# Side-chain swaps in a nanobody against a bacterial ArsR family transcriptional regulator

Target sequence: MFIGISGISDIIIGASSLPDKLEYRKKSIYLCVMKQLEIFKALSNKTRLEILQWLKDPEASFPEQAHVSGFELGVCVGEIQRKAGLTQSTVSEYLSILQRAGLVTSTRVGQWTYYKRNDIAFDELSKIIQSDI

Starting nanobody, numbered sequentially along the chain: QVQLQESGGGLVQPGGSLRLSCAASGRTYGTIDMSWFRQAPGKEREFVAVADRVLDELFYADSVQGRFTVSRDDAKNTVYLQMNSLKPEDTAVYYCAILIVTFGGEEYEYWGQGTQVTVSS

Folding the sequences together gives this model.
């Protein structure tokens, strides 16, 4: 029951009416479905898929990191850039796309940024694919 | 399928407090919101509070605004209702409900069995 959402979000509901609950629900349902679409768009790129594969098992894909022990925080942007063979701006754009879709998370320590695969997001995606698609 | 289990109801004096819990299990991905309703004897079921997961917003019926607080723990798929300054008119069976949507936009609403709250001196 999705109808295009335009201006409906301006209705602020603090009252006891069920129609008020229905209006917020239309927006929430639309956003939930659109967030799922954003995930598939983020996955529709060869290099972004490769980055995710490397982050799934970083010990298999990257050398020992210079500024942290192991990969508990994820992989430094510089190592991802080096392995991808891309410009810094392109890698940053790709990581931003993945992060906005919720597929990676980042941790900043000093001047270094580390990216990690969001395994919970992928567990949820597999259930959606299995049940809904 | 989704199963909802409410807990925390009971007998309390006017002015007292209770905390209700509702744990969801089963197919809970795609959750839009979790909500509380109540039904007093001889009356229709009425909305109490809702915690929207998508917009991260909380809404309350006028009759409970300022006295009740709804909250969520997404890791446990659980919604809570903290009820303070309870009045005899709050006496009801309290029901938990969950709204789930599929990728195609189909809506499924599930309800718990209810937990009794009685406010009496």
């Amino acid at each position: 029951m999705f109808i295009g959402i335009s201006g409906i979000s301006d209705i602020i509901i603090g009252a006891s009416s069920l129609p008020d609950k229905l209006e917020y629900r239309k927006k929430s349902i639309y956003l939930c479905v659109m967030k799922q679409l954003e995930i598939f768009k983020a996955l529709s790129n060869k290099t972004r898929l490769e980055i995710l594969q490397w982050l799934k098992d970083p010990e298999a894909s990257f050398p020992e990191q210079a500024h942290v022990s192991g990969f508990e925080l994820g992989v430094c942007v510089g190592e991802i850039q080096r392995k991808a063979g891309l410009t810094q701006s392109t890698v940053s754009e790709y990581l931003s796309i993945l992060q906005r879709a919720g597929l990676v998370t980042s941790t900043r320590v000093g001047q270094w940024t580390y990216y990690k695969r969001n395994d919970i997001a992928f567990d949820e995606l597999s259930k959606i694919i299995q049940s809904d698609i | 399928q989704v199963q909802l289990q409410e807990s925390g109801g009971g007998l309390v004096q006017p002015g007292g407090s209770l905390r209700l819990s509702c744990a969801a299990s089963g197919r809970t991905y795609g959750t839009i919101d979790m909500s509380w309703f109540r039904q007093a004897p001889g009356k229709e079921r009425e909305f109490v509070a809702v915690a929207d997961r998508v917009l991260d917003e909380l809404f309350y019926a006028d009759s409970v605004q300022g006295r009740f607080t709804v909250s969520r723990d997404d890791a446990k798929n659980t919604v809570y209702l903290q009820m303070n300054s309870l009045k005899p008119e709050d006496t009801a069976v309290y029901y938990c409900a969950i709204l789930i949507v599929t990728f195609g936009g189909e809506e499924y609403e599930y309800w718990g069995q209810g937990t009794q709250v009685t406010v009496s001196s």

All structures here are computed models, and all outcomes are predictions drawn from them rather than measurements.

## Trial 1: Phe103Leu and Glu106Arg

Both swaps lie in CDR3 of the starting design, the first parent. Phe103 rests against target Gln36, Phe40, Asp132 and Ile133, while Glu106 has no steady partner. In silico, affinity improves, and the variant becomes the parent. The pose shifts, and Leu103 keeps those contacts and adds target Ile128; Arg106 remains unengaged. Leucine may fit this largely nonpolar patch better, though neither swap is tested alone.

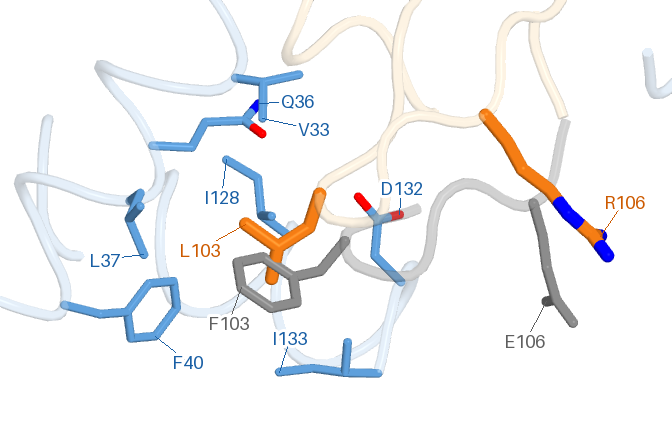
Phe103Leu and Glu106Arg with target Gln36, Phe40, Ile128, Asp132 and Ile133, showing old side chains in gray, new ones in orange and target residues in blue. Only one of the repeated predictions is pictured each time, with dashes for its possible hydrogen bonds; the text follows the consensus of the predictions, so the two can differ.

## Trial 2: Gly30Asn, Glu57Lys, Ile100Arg and Glu107Pro

In the binder, Gly30 grazes target Cys32, Glu107 lies against target Ile29, and Glu57 and Ile100 make no lasting contact. Under these swaps, the interface is predicted to become far weaker, so the parent stays. The variant cannot be placed reliably. Proline may distort CDR3, but the cause is unresolved.

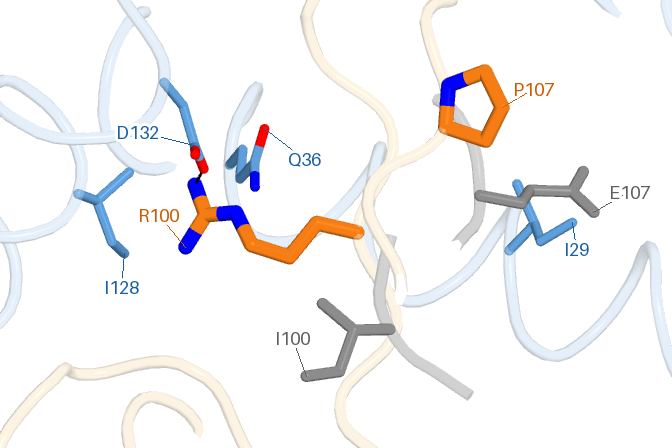
Glu107Pro and Ile100Arg with target Ile29, Gln36, Ile128 and Asp132.

## Trial 3: Gly30Phe, Asp33Glu, Thr102Ala and Glu107Val

In CDR1, Gly30 hardly reaches target Cys32, while Asp33 hydrogen-bonds to target Tyr24 and pairs with Arg25. In CDR3, Thr102 touches target Asp132 and Glu107 touches Ile29. The swaps yield a binder expected to grip more firmly, and all are carried forward.

In a shifted pose, Phe30 spans target Cys32, Lys35, Gln36, Ile39 and Ile128. Glu33 and Val107 keep their predecessors' partners, and the binder backbone at 101, 102 and 104 gains hydrogen bonds to target Gln36. Covering nonpolar helical surface with a ring plausibly helps, although the credit cannot be divided.

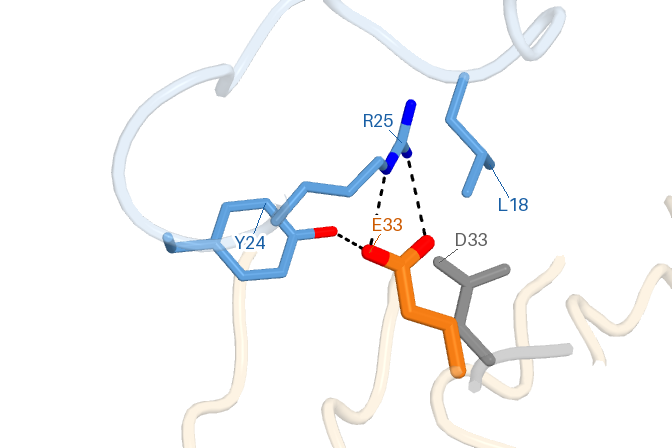
Asp33Glu with target Leu18, Tyr24 and Arg25.

## Trial 4: Gly26Trp and Ser35Phe

In CDR1, Gly26 skims target Glu124 and Lys127, and Ser35 has no stable contact. With these swaps applied, predicted binding is greatly reduced, and the parent is kept. Trp26 meets target Lys127 and Ile128, while Phe35 only brushes Arg25. The pose moves, and binder Arg27 loses its bonds to target Ser131 and Asp132, suggesting that the added bulk displaces useful contacts.

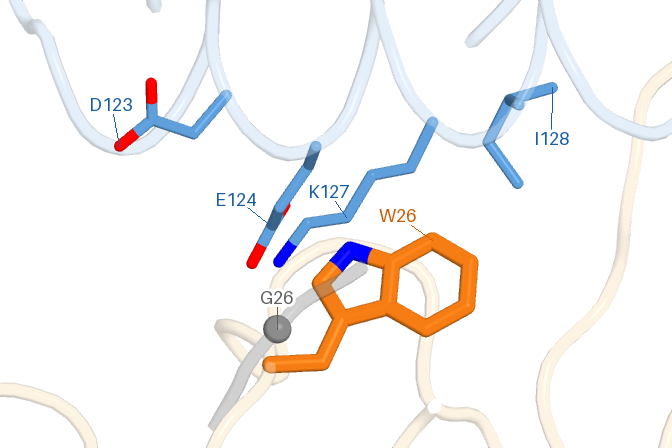
Gly26Trp with target Glu124, Lys127 and Ile128, the old binder laid onto the new pose.

## Trial 5: Ser35Glu and Glu109Asp

Ser35 is unengaged, and Glu109 in CDR3 grazes target Ile11. The swaps have a roughly neutral influence on modelled binding and are not retained. In a shifted pose, Glu35 forms salt bridges with target Lys21 and Arg25, while Asp109 loses touch. The cost of stripping water from the charges may offset the new pairing.

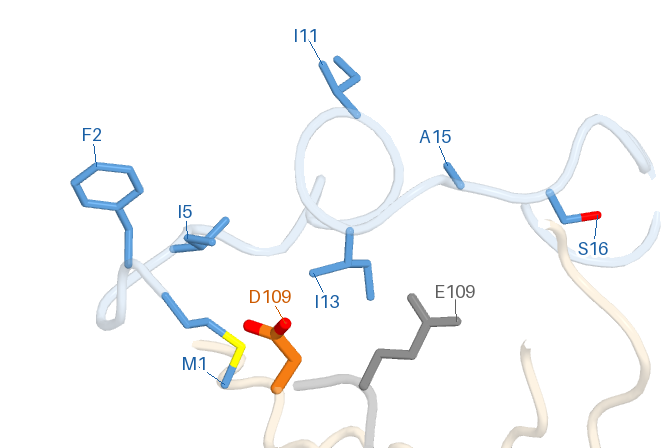
Glu109Asp with target Ile5, Ile11, Ile13 and Ala15.

## Trial 6: Tyr29Leu and Tyr108Met

Tyr29 in CDR1 leans on target Glu124 and Ile128, whereas Tyr108 in CDR3 has no steady partner. Computed affinity rises, making this variant the parent. Leu29 keeps both contacts, adds target Leu125 and forms a backbone hydrogen bond with Glu124; Met108 stays unengaged. As the pose adjusts, binder Glu33 gains a salt bridge to target Lys21. The smaller leucine probably sits better against this helix, though Met108 may contribute indirectly.

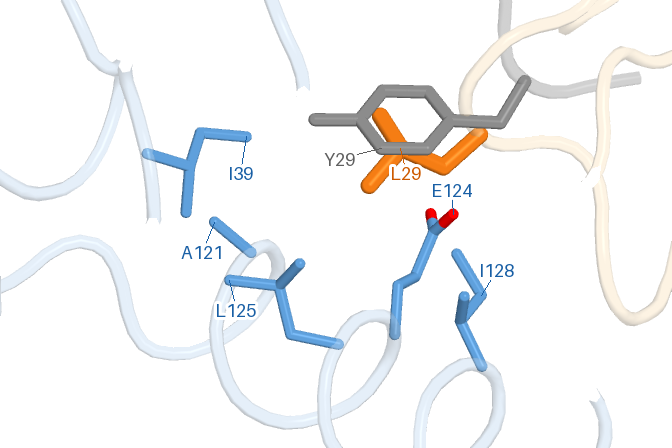
Tyr29Leu with target Glu124, Leu125 and Ile128.

## Trial 7: Thr28Pro, Ile32Lys, Glu57Asp and Gly104Tyr

Binder Thr28 brushes target Glu124, and Ile32 nestles against target Ser28, Ile29 and Cys32. Binder Glu57 touches target Tyr24, and the Gly104 backbone bonds to target Gln36. The modelled interface becomes much weaker, and the parent stands. No dependable pose emerges. Lysine could suit the nonpolar contact poorly, and tyrosine could crowd the loop.

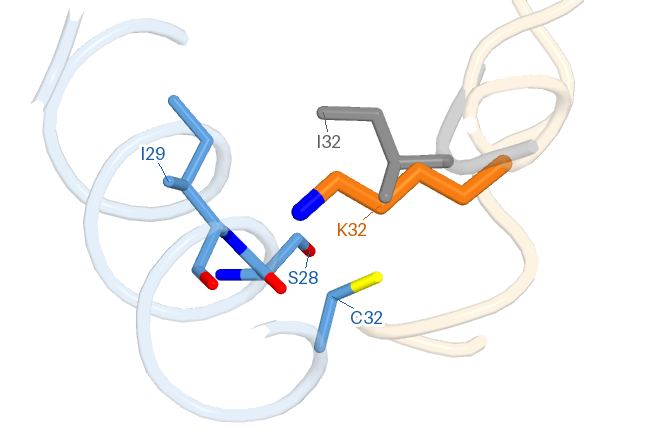
Ile32Lys with target Ser28, Ile29 and Cys32, the variant laid onto the parent's pose.

## Trial 8: Leu103Phe and Arg106Glu

These swaps reverse the first trial. Leu103 now touches target Gln36, Phe40, Ile128, Ile129, Asp132 and Ile133, and Arg106 skims target Gly4. The resulting binder is predicted to grip less firmly and is set aside. Phe103 keeps the same partners and Glu106 has none, so the contacts do little to explain the decline. The result nonetheless supports the Leu103 and Arg106 combination.

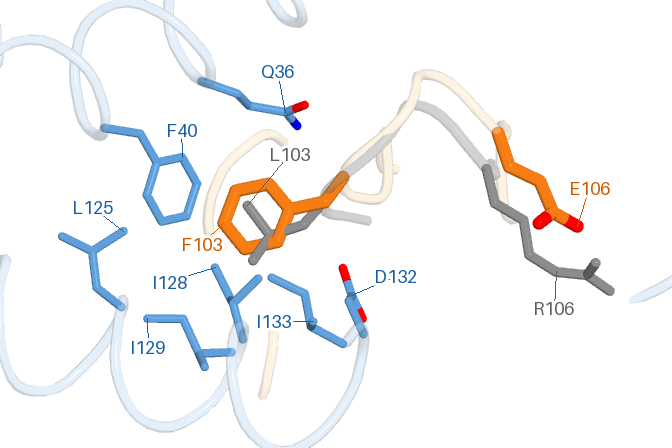
Leu103Phe and Arg106Glu with target Gln36, Phe40, Ile128, Ile129, Asp132 and Ile133.

## Trial 9: Arg27Thr and Glu109Tyr

Arg27 in CDR1 lies on target Ile128 and forms a salt bridge with Asp132, while Glu109 grazes target Ile11. With both replaced, predicted binding falls sharply, and the parent remains. Tyr109 gains packing against target Ile8 and Ile11, but Thr27 merely brushes Glu124. Losing the bridge to Asp132, as in trial 4, is a likely cause.

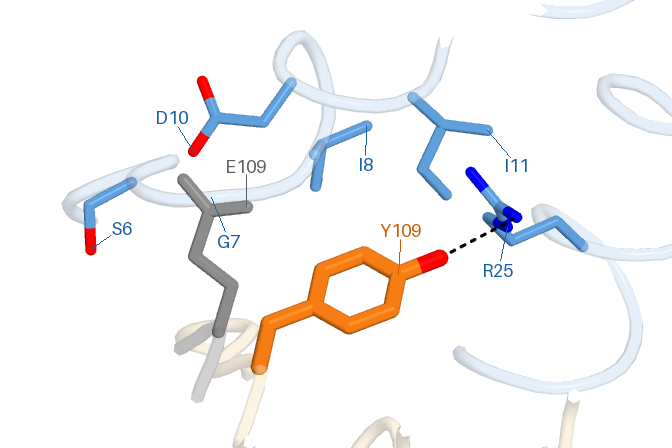
Glu109Tyr with target Ile8, Ile11 and Arg25.

## Trial 10: Glu33Asp and Asp52Asn

Glu33 pairs with target Lys21 and Arg25, and Asp52 in CDR2 hydrogen-bonds to target Ser28. These swaps neither clearly favor nor disfavor computed binding, leaving the parent unchanged. Asp33 keeps Arg25 and trades Lys21 for a hydrogen bond to target Tyr24. Asn52 preserves the Ser28 bond, which apparently needs no charge.

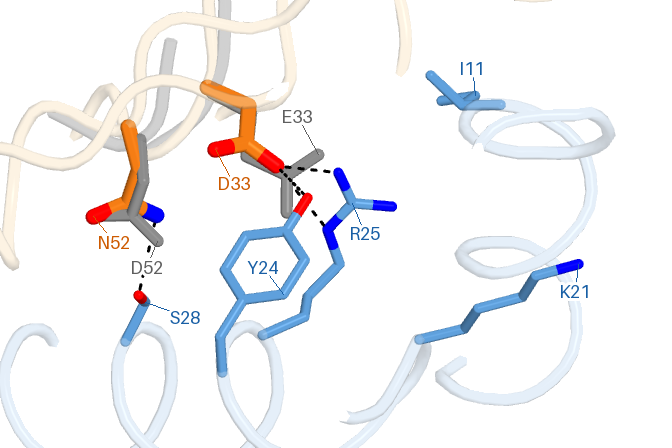
Glu33Asp and Asp52Asn with target Lys21, Tyr24, Arg25 and Ser28.

## Trial 11: Val50Arg and Val101Ile

Val50 in CDR2 touches target Lys21. Val101 in CDR3 contacts target Ile29 and Cys32 and bonds through its backbone to Gln36. In silico, affinity is on par with the parent, which is retained. Ile101 reproduces the valine's contacts. Arg50 approaches the like-charged target Arg25, and binder Glu33 loses its bridge to Lys21; the contacts do not show why this costs so little.

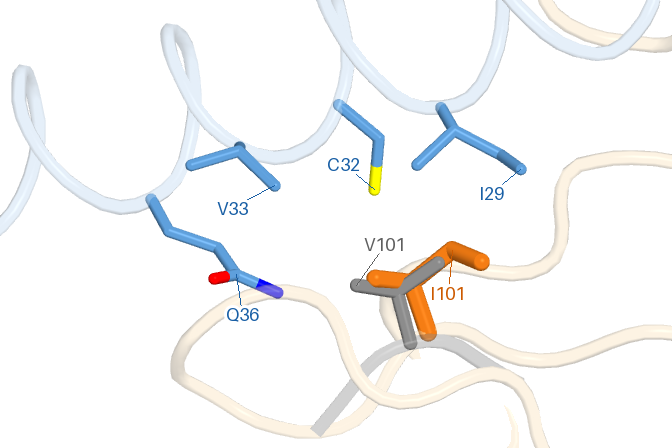
Val101Ile with target Ile29, Cys32, Val33 and Gln36.

## Trial 12: Phe30Tyr and Leu103Arg

Phe30 covers target Cys32, Gln36, Ile39 and Ile128, and Leu103 occupies the neighboring patch around target Phe40. The interface is expected to weaken markedly, so neither swap is kept. The model finds no trustworthy pose. Both swaps bring polar groups to largely nonpolar surface, and either could be responsible.

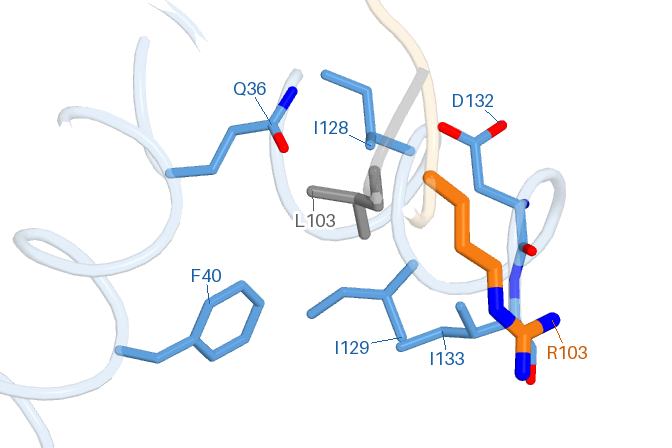
Leu103Arg with target Phe40, Ile128, Ile129, Asp132 and Ile133, the variant laid onto the parent's pose.

## Trial 13: Gly104Thr and Gly105Leu

In CDR3, the Gly104 backbone bonds to target Gln36, while Gly105 lightly touches target Ile3, Gly4, Ile29, Val33 and Gln36. The swaps give a far looser predicted grip and are dropped. Leu105 meets target Val33, but Thr104 loses the Gln36 bond. The turn may depend on glycine's small size and backbone freedom.

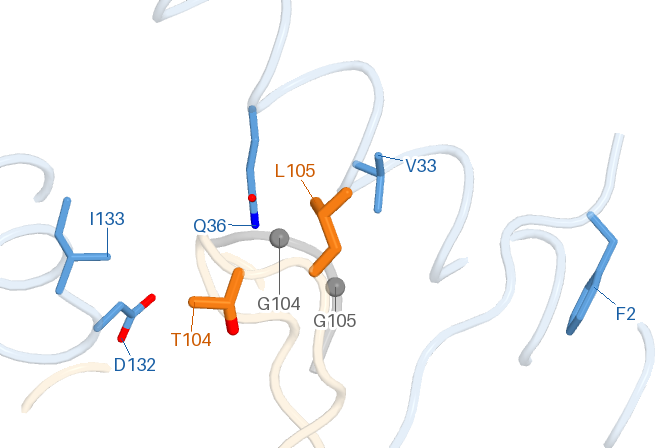
Gly104Thr and Gly105Leu with target Val33, Gln36, Asp132 and Ile133.

## Trial 14: Ile32Leu and Arg106Met

Binder Ile32 sits against target Ser28, Ile29 and Cys32, and Arg106 just reaches target Gly4. Modelled binding is strongly reduced, and the parent holds. Without a reliable pose, contacts offer no explanation. Isoleucine's particular shape may matter, or arginine's charge may.

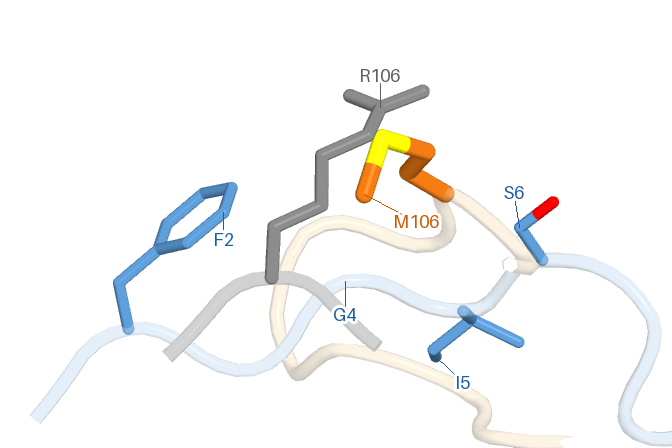
Arg106Met with target Phe2, Gly4, Ile5 and Ser6, the variant laid onto the parent's pose.

## Trial 15: Val54Leu and Glu57Tyr

In CDR2, Val54 touches target Ser28 and Leu31, and Glu57 touches target Tyr24. The swaps have little influence on predicted binding and are not adopted. Leu54 exchanges target Ser28 for Cys32, while Tyr57 stays on Tyr24, suggesting that this edge tolerates larger side chains without rewarding them.

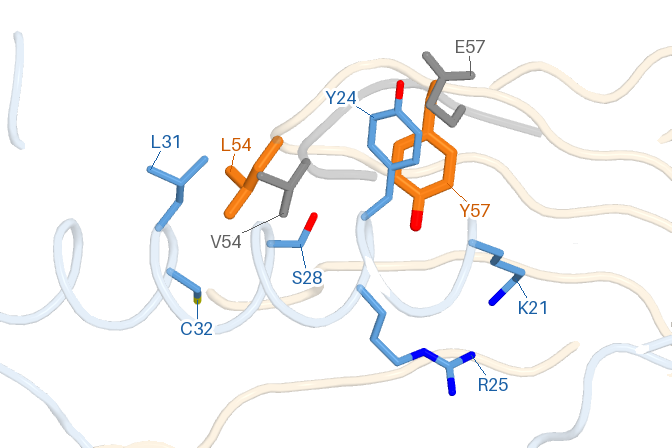
Val54Leu and Glu57Tyr with target Tyr24, Ser28, Leu31 and Cys32.

## Trial 16: Phe30Tyr, Phe59Leu, Leu99Arg and Val101Ala

Binder Phe30 covers target Cys32, Gln36, Ile39 and Ile128, and Phe59 covers target Asp20, Lys21 and Tyr24. Binder Leu99 touches target Ile11 and Arg25, and Val101 touches target Ile29 and Cys32. Computed affinity declines steeply, and the parent stays. In a shifted pose, Tyr30 keeps the ring's contacts, but Leu59 retains only Lys21, Ala101 loses Ile29, and Arg99 sits near the positive Arg25. Lost packing and repulsion probably combine.

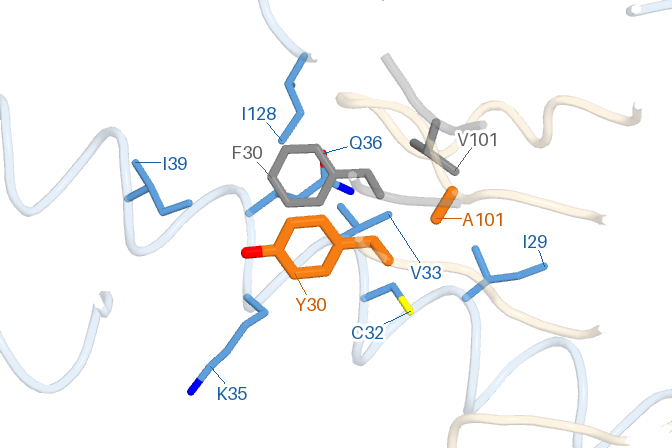
Phe30Tyr and Val101Ala with target Ile29, Cys32, Gln36, Ile39 and Ile128.

## The resulting design

The best design is the parent from trial 6, predicted to bind far better than the start, with a confidently modelled interface. It carries Tyr29Leu, Gly30Phe, Asp33Glu, Thr102Ala, Phe103Leu, Glu106Arg, Glu107Val and Tyr108Met.

Final sequence: QVQLQESGGGLVQPGGSLRLSCAASGRTLFTIEMSWFRQAPGKEREFVAVADRVLDELFYADSVQGRFTVSRDDAKNTVYLQMNSLKPEDTAVYYCAILIVALGGRVMEYWGQGTQVTVSS

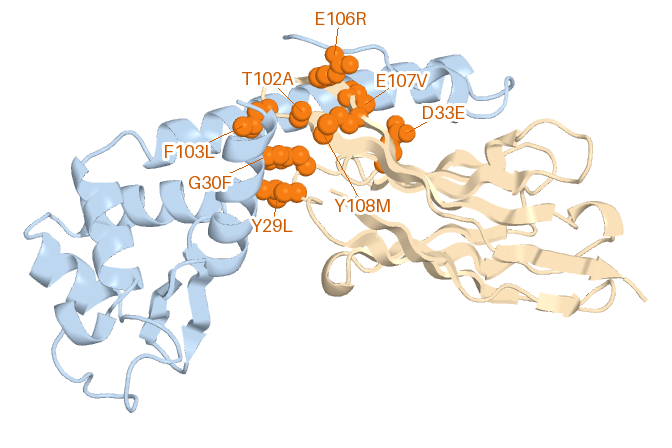
The whole final complex, with the target pale blue, the binder pale orange and side chains that differ from the start as orange spheres.

## What the target wants

The predictions favor nonpolar side chains against the target helices. These are binder Leu29 against Leu125 and Ile128, Phe30 against Cys32 and Ile39, Ile32 and valine or isoleucine at 101 against Ile29 and Cys32, and Leu103 beside Phe40. Binder Phe59 and Leu99 extend the packing toward target Tyr24 and Ile11.

Around this core, the models favor binder Arg27 opposite target Asp132, an acid at 33 facing target Arg25, and a hydrogen-bonding residue at 52 for target Ser28. They also favor glycines at 104 and 105, where the loop passes target Gln36, and Arg106 despite its faint contact.

Because the swaps come in groups, the cautions are tentative. The predictions discourage polar groups at binder positions 30, 32 and 103, arginine at 99, bulky additions at 26, 35, 104 and 105, and new contacts gained at the expense of the salt bridge to target Asp132.